Designing a minibinder against a DUF3224 domain-containing protein

The target, a DUF3224 domain-containing protein from Pseudomonadota (possibly a single domain of it): MSDHHAHGTFDVSITPAGAPDEGEGSVLGSMALAKVFHGEWEGTSKGTMLTASSSGTTGSAAYVAVERFTGTLGGRIGSFALVHRGVMSSAGRELTIGIVPDSGTGQLQGIAGRLSIDIAKDGTHHYDLDYSLP

The starting minibinder, 93 residues long: DEEEKKLREKLYKILDKIEKKVKKELLKKYGDNFKANQALAEFLFALKNAFKALAKATKNPKKKRVFKQVADKLHYDYIKVFMALPDDESHQN

The predicted pose of the binder on its target:
Amino acid sequence: MSDHHAHGTFDVSITPAGAPDEGEGSVLGSMALAKVFHGEWEGTSKGTMLTASSSGTTGSAAYVAVERFTGTLGGRIGSFALVHRGVMSSAGRELTIGIVPDSGTGQLQGIAGRLSIDIAKDGTHHYDLDYSLP
Amino acid sequence: DEEEKKLREKLYKILDKIEKKVKKELLKKYGDNFKANQALAEFLFALKNAFKALAKATKNPKKKRVFKQVADKLHYDYIKVFMALPDDESHQN
Repeated sequence: MSDHHAHGTFDVSITPAGAPDEGEGSVLGSMALAKVFHGEWEGTSKGTMLTASSSGTTGSAAYVAVERFTGTLGGRIGSFALVHRGVMSSAGRELTIGIVPDSGTGQLQGIAGRLSIDIAKDGTHHYDLDYSLP
Repeated sequence: DEEEKKLREKLYKILDKIEKKVKKELLKKYGDNFKANQALAEFLFALKNAFKALAKATKNPKKKRVFKQVADKLHYDYIKVFMALPDDESHQN
């Protein structure tokens, strides 16, 4: 765990970036990603999400995403990028989200860390960002 | 094409209302975002395939294109359900 932690909520908008690519046994897709962060992490992000899913088995899918955040984190103004990897099946969900090395700018230069996302029972998207600064 | 756009927008609006209502009822039934979203995903998967079948059976080329576009929308609605699955402590512990 890093020595800094940010907690809050976010709004997310995911919009298709083209028709799904239907293949034998799988479907590929792409979407534009936009978020608005609230709380200790304030600002916006935008990015791209790529997906793959099983044509025959409901719930079997994976995605990768990259996004760039711009705004304020813990009172520090700057930007940084995030990379996502998610794999889902009937066996469960594996999700990792990390800060892209050396992507921090401004007062966030040198930032490193990882992000957890949780959706509360009322549908609210929560984040927990564990991060370090030089 | 204006006629295609009008039909597509009408179907999207109806489907968005149905999806919200179905999700609301599933959350009420299960009390658990994970289980509700699993059930919602099954609903969307089936609905997507129904529109694919409808497009295949439709001879009018304008309606056929609209039904394929609806199936594409439903596919992405289905994917979004899994990317928005809750990762709360009750499921990790």

The site covered several target strands and their adjoining loops. It included nonpolar side chains such as Ile14, Met31, Tyr63 and Met88, an acidic Glu22, and a loop of small residues from Ser55 to Ser60. The binder faced it with helices 2 and 3.

All structures and binding effects described here were predicted by computation, and none was measured. Each trial made substitutions in the parent sequence, meaning the best binder so far, and was compared with it. Residues belong to the binder unless marked as the target's.

1. Asp72 to Leu and Asp87 to Tyr changed helix 3. Asp72 had rested on target Pro20, while Asp87 had grazed target Ile117 and Asp118. Predicted affinity was far lower. The complex could not be modelled reliably, so no contacts were available to explain the loss or assign it to either substitution.

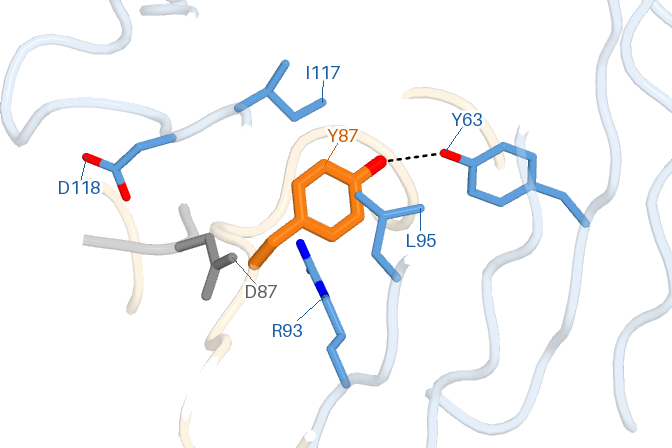
Asp87 to Tyr near target Tyr63, Ile117 and Asp118, with the old side chain gray, the new one orange and target residues blue. Here and below, any dashes link polar atoms that lie close in one sampled model; the description keeps to bonds found in a majority of the models.

2. His75 to Met and Tyr76 to Asn replaced neighbors in helix 3. His75 had touched target Pro20 and Val27. Tyr76 had lain against target Pro16, Pro20, Gly29 and Met31, hydrogen-bonding to the target backbone at Gly18 and Ser30. The pair lowered predicted affinity. Met75 kept the histidine's partners, but Asn76 no longer reached target Gly29 or Ser30, which may have contributed.

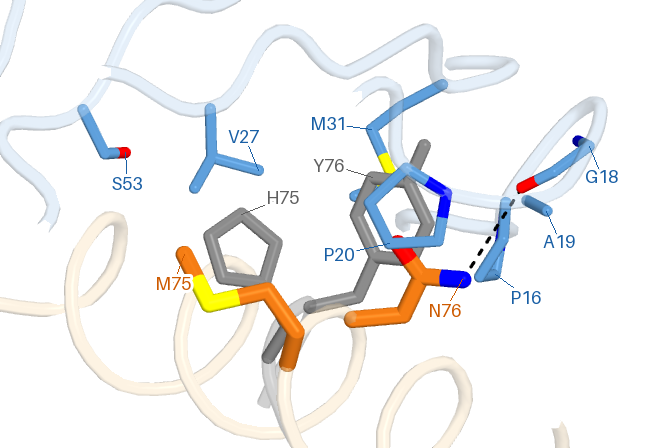
Tyr76 to Asn and His75 to Met, with target Pro16, Pro20, Val27 and Met31.

3. His75 to Met was next paired with Tyr76 to Thr, replacing the same rings around target Pro20. Predicted affinity was much lower, and no dependable binding arrangement emerged. Only position 76 differed from trial 2, so alongside Met75, threonine seemed less suitable than asparagine.

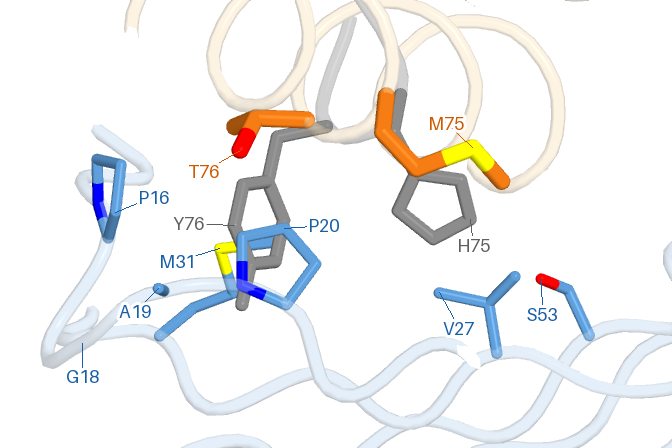
Tyr76 to Thr and His75 to Met, with target Pro16, Pro20, Val27 and Met31.

4. Pro86 to Asp altered a residue late in helix 3 that had touched target Ile119. Predicted affinity was about the same, and the parent sequence stayed. Asp86 met target Tyr63 instead, apparently an even trade.

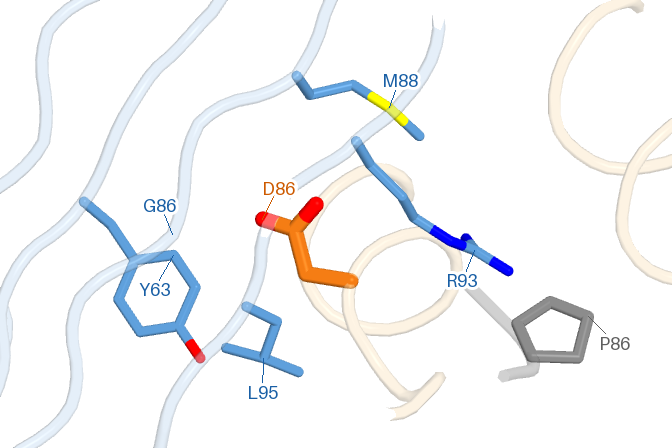
Pro86 to Asp near target Tyr63 and Arg93, with the old binder laid onto the new pose.

5. Leu85 to Glu accompanied Pro86 to Met. Leu85 had contacted target Arg93 and formed a backbone hydrogen bond to it, while Pro86 had touched target Ile119. Predicted affinity was higher, and this became the parent sequence. The binder shifted, placing Glu85 against target Met88 and Met86 among target Ala61, Ala62, Tyr63, Gly86, Val87 and Met88. The Met86 backbone bonded to target Arg93, and Asp87 gained a hydrogen bond to target Tyr63. A flexible, nonpolar methionine plausibly suited this patch, though this trial alone could not separate the substitutions.

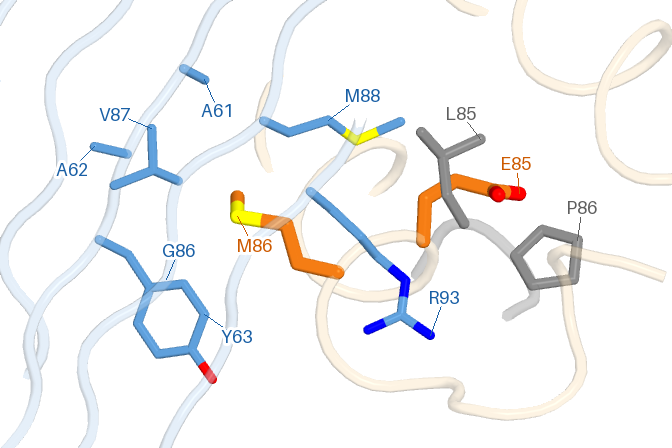
Pro86 to Met and Leu85 to Glu near target Tyr63, Met88 and Arg93, with the old binder laid onto the new pose.

6. Glu42 to Asp shortened a helix 2 side chain that had leaned on target Thr58. Predicted affinity hardly moved, and the substitution was not kept. Asp42 hydrogen-bonded to that threonine, suggesting that either acid could serve.

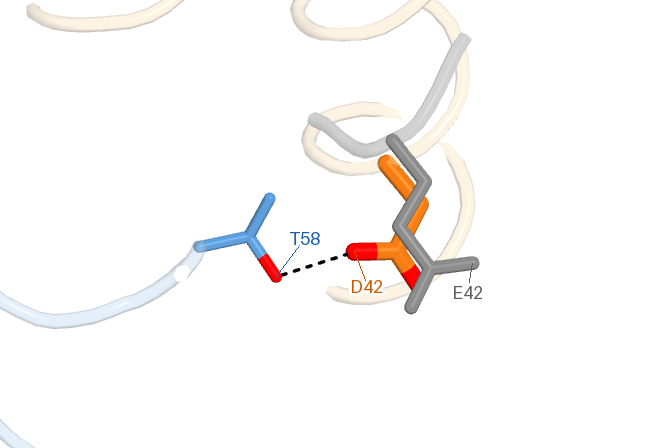
Glu42 to Asp beside target Thr58.

7. Glu85 to Leu restored the starting residue at a position now touching target Met88. The result was higher predicted affinity and a new parent sequence. Leu85 kept that contact, and a nonpolar side chain probably suited the methionine better than a charged one. This design differed from the start only by Met86, isolating that substitution as favorable.

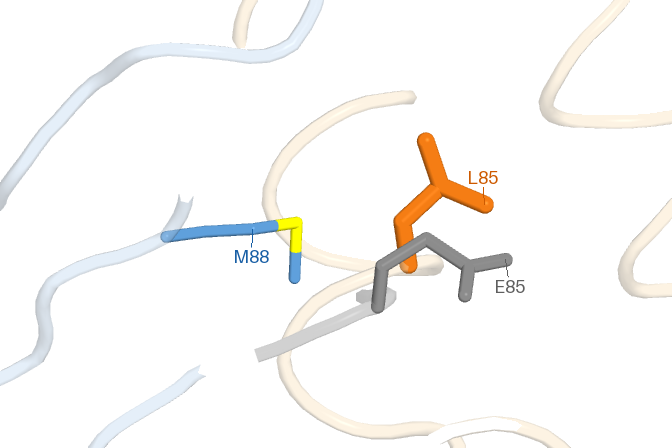
Glu85 to Leu beside target Met88.

8. Phe45 to Tyr in helix 2 came with Lys80 to Glu in helix 3. Phe45 had covered the target loop from Ser55 to Thr58, and Lys80 had lain against target Ile14 and Met31. Predicted affinity was lower. Tyr45 hydrogen-bonded to the backbone of target Ser55 but covered less of the loop, while Glu80 found no lasting partner. Either loss of packing could have mattered.

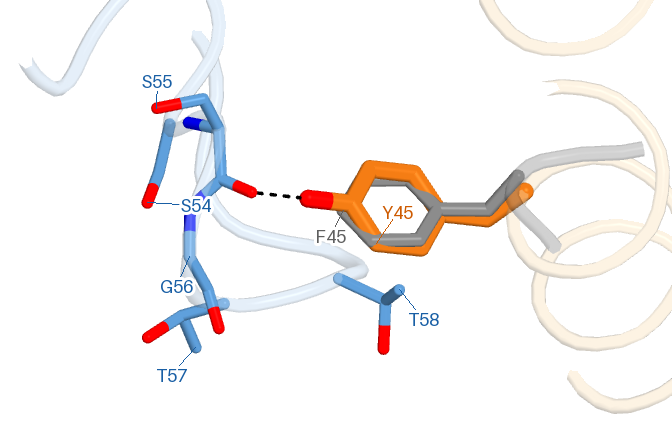
Phe45 to Tyr beside target Ser54 through Thr58.

9. Phe45 to His was combined with Asp88 to Asn. Phe45 had covered the same target loop, while Asp88, just beyond helix 3, had sat near the like charge of target Asp118. This variant had lower predicted affinity. His45 hydrogen-bonded to target Ser55 and Thr58, and the Asn88 backbone bonded to target Arg93. Packing at position 45 shrank to target Thr58 alone, perhaps outweighing any relief of charge repulsion.

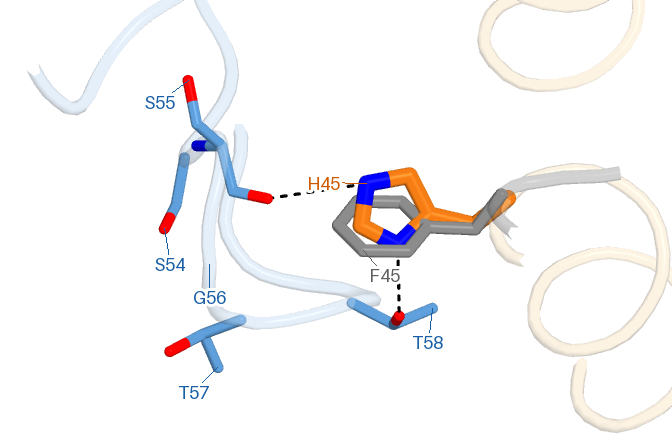
Phe45 to His beside target Ser54 through Thr58.

10. Asn33 to Thr and Lys52 to Tyr changed helix 2. Asn33 had brushed target Ile119 and Lys121, and Lys52 had formed a salt bridge with target Glu22. Predicted affinity came out higher, and both entered the parent sequence. Thr33 made little contact, while Tyr52 lay against target Glu22. That glutamate also lost its salt bridge to Lys48 but gained one to Lys56, and Asn49 bonded to the backbone of target Ser55. The benefit may have come from this wider rearrangement, with neither substitution tested alone.

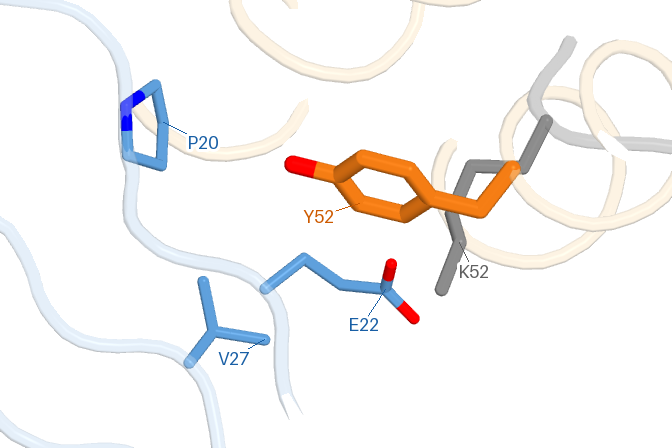
Lys52 to Tyr with target Pro20, Glu22 and Val27.

11. Phe82 to Arg, in helix 3, was paired with Asp88 to Glu. Phe82 had nestled against target Gly59, Ala61 and Met88, and Asp88 had touched target Ile119 near target Asp118. Predicted affinity was far lower. Arg82 hydrogen-bonded to target Thr58 but lost target Ala61, and Glu88 made only glancing contacts. Placing a charge on a largely nonpolar patch was one likely cost.

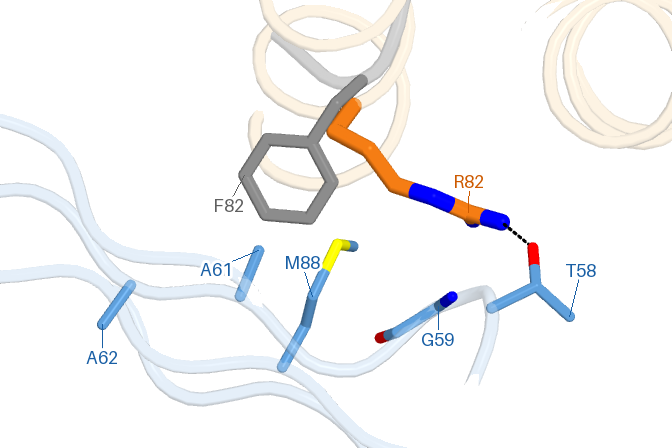
Phe82 to Arg with target Thr58, Gly59, Ala61 and Met88.

12. Ala41 to Leu, in helix 2, came with Asp88 to Asn. Ala41 had scarcely reached target Thr58, while Asp88 had sat by target Asp118 and Ile119. Predicted affinity was essentially unchanged, so the parent sequence remained. Leu41 settled against target Thr58 and Asn88 kept target Ile119, but Asp87 lost its hydrogen bond to target His125. Gains and losses may have cancelled.

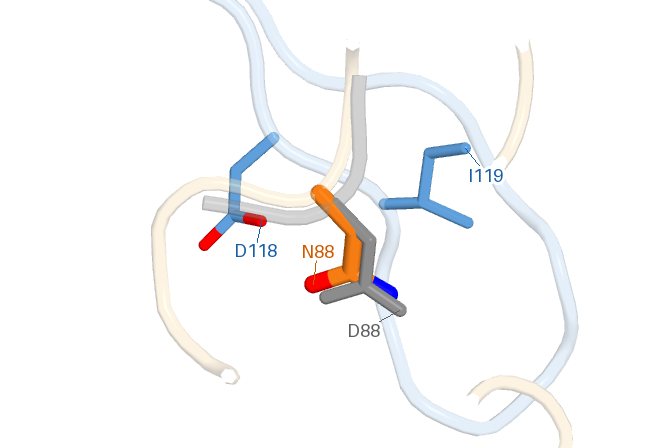
Asp88 to Asn beside target Asp118 and Ile119.

13. Asp72 to Met replaced the acid resting on target Pro20. Lower predicted affinity followed, although Met72 touched both target Ala19 and Pro20. Elsewhere, the Asn49 hydrogen bond and Lys56 salt bridge disappeared, and these losses possibly outweighed the added nonpolar contact.

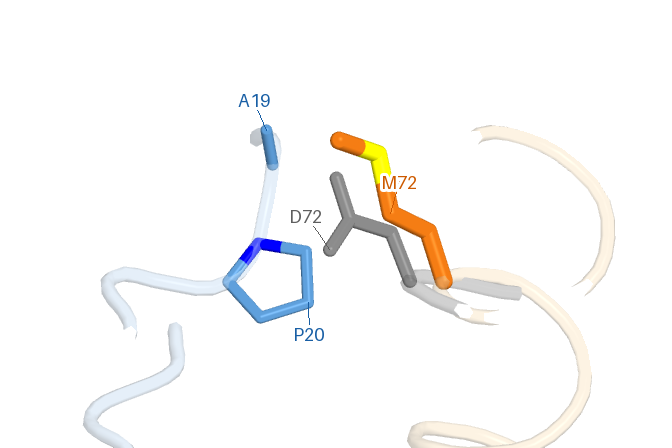
Asp72 to Met beside target Ala19 and Pro20.

14. Ile79 to Gln and Ala84 to Arg changed helix 3. Ile79 had contacted target Met31 and Thr51, while Ala84 had skimmed target Ile119. Predicted affinity was lower, despite new hydrogen bonds from Gln79 to target Thr51 and Ser53, and from Arg84 to the backbone of target Gly123. Polar groups give up water on entering an interface, and these bonds may not have repaid that cost.

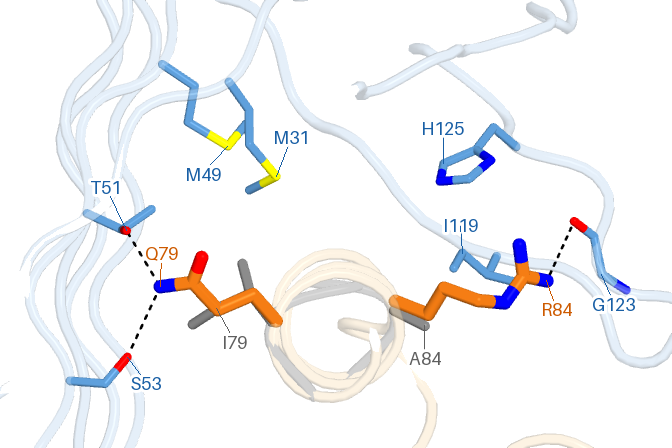
Ile79 to Gln and Ala84 to Arg, with target Met31, Thr51, Ser53, Ile119 and Gly123.

15. Phe82 to Ala and Leu85 to Phe moved an aromatic ring about one turn along helix 3. Phe82 had contacted target Gly59, Ala61 and Met88, the last of which Leu85 now only grazed. The exchange gave lower predicted affinity. Phe85 lay against target Met88, but Ala82 hardly reached the target, suggesting that the relocated ring could not replace the original.

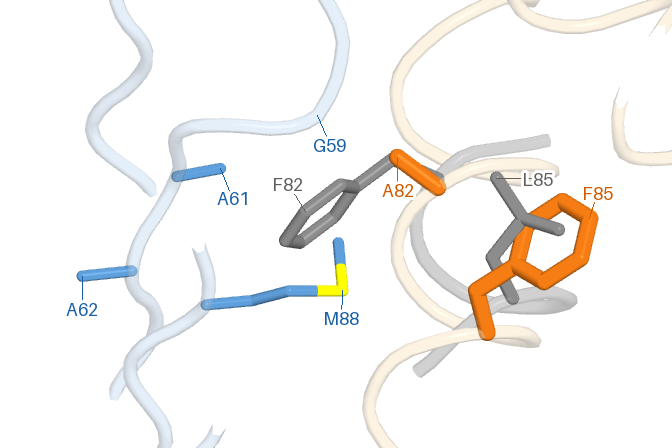
Phe82 to Ala and Leu85 to Phe, with target Gly59, Ala61 and Met88.

16. Glu42 to Lys reversed the charge of a residue that had touched and hydrogen-bonded to target Thr58. Predicted affinity stayed about level, and the parent sequence was retained. Lys42 kept the contact without the bond, so neither that bond nor the sign of the charge seemed important.

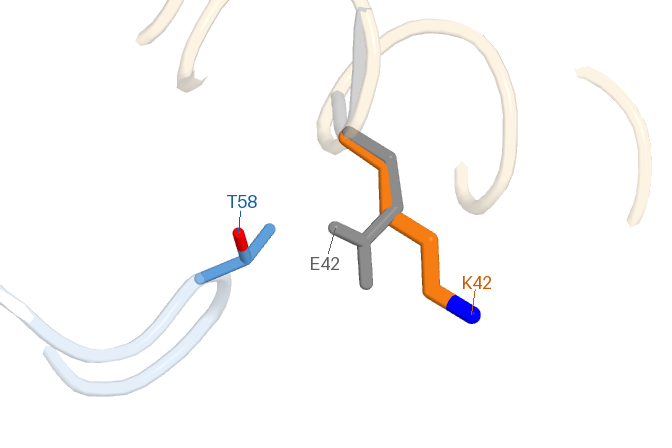
Glu42 to Lys beside target Thr58.

17. Lys80 to Phe replaced the side chain lying against target Ile14 and Met31. This single substitution made predicted affinity far lower. Phe80 retained only target Ile14, which Met83 stopped touching, and Glu42 lost target Thr58. A rigid ring may have fitted poorly where the flexible lysine chain had lain.

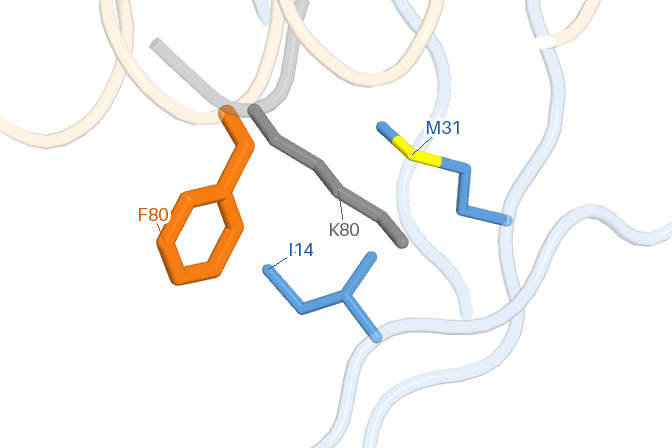
Lys80 to Phe beside target Ile14 and Met31.

18. Phe45 to His was combined with Tyr76 to Thr. Phe45 had covered target Ser55 through Thr58, and Tyr76 had spanned the target patch around Pro16, Pro20 and Met31. Predicted affinity was about the same, and neither was kept. Thr76 touched only target Pro16. Unlike in trial 9, His45 preserved the loop packing while hydrogen-bonding to target Ser54, Ser55 and Thr58. This may have offset the lost tyrosine contacts, although the parent sequence and accompanying substitutions also differed from those in trials 3 and 9.

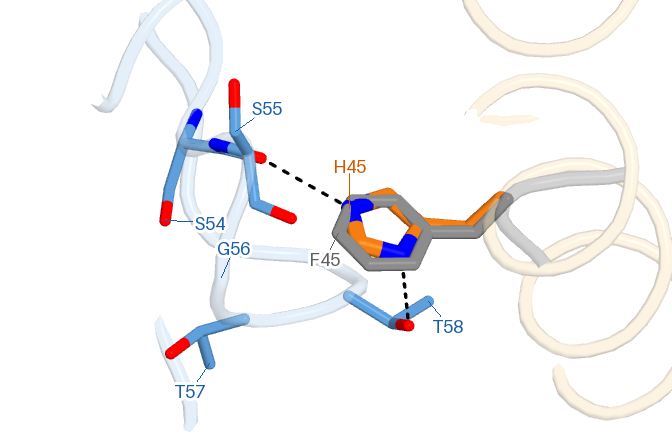
Phe45 to His with target Ser54, Ser55, Gly56, Thr57 and Thr58.

19. Tyr52 to Phe and Asp72 to Leu altered residues touching target Glu22 and Pro20, respectively. Predicted affinity was lower. Both new side chains kept those partners, but the salt bridge from Lys56 to target Glu22 vanished. Its loss, also seen in trial 13, was a possible cause.

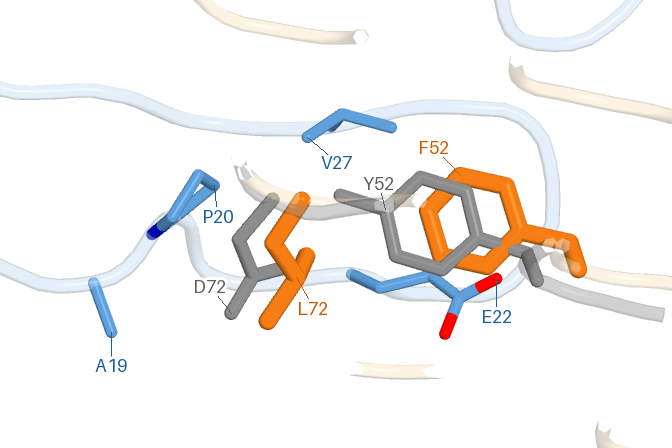
Tyr52 to Phe and Asp72 to Leu, with target Pro20, Glu22 and Val27.

The best design overall came from trial 10. It carried Asn33 to Thr, Lys52 to Tyr and Pro86 to Met. Its interface was modelled with confidence, and its predicted affinity was far higher than that of the start.

Its sequence: DEEEKKLREKLYKILDKIEKKVKKELLKKYGDTFKANQALAEFLFALKNAFYALAKATKNPKKKRVFKQVADKLHYDYIKVFMALMDDESHQN

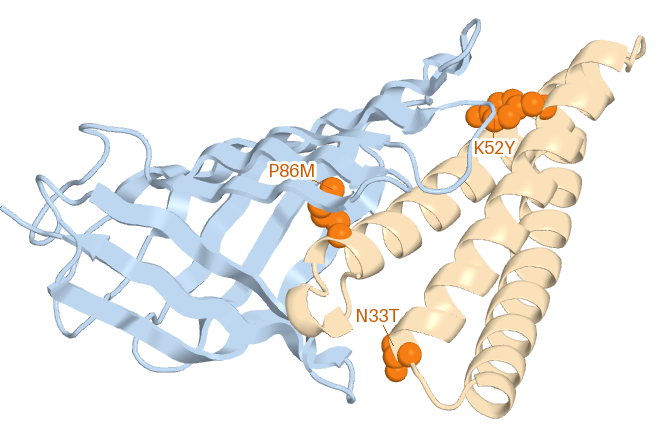
The final complex, with the target pale blue, the binder pale orange and side chains that differ from the start as orange spheres.

The predictions favored a largely nonpolar face on helix 3. The clearest gains came from methionine at 86, reaching the patch around target Tyr63, and leucine over glutamate at 85. Flexible lysine was strongly preferred to phenylalanine at 80. Paired substitutions also pointed toward an aromatic ring at 82 and a nonpolar side chain at 79. His75 and Tyr76 covered the region around target Pro20, though the tyrosine was replaceable in one combination.

On helix 2, the predictions favored a ring at 45 that covered target Ser55 through Thr58, along with Tyr52 and a salt-bridging Lys56 beside target Glu22. Position 42 accepted either charge. The changes to avoid, on this computed evidence, were large nonpolar replacements for Asp72, a charged or very small residue at 82, and hydrogen bonds gained at the expense of existing packing.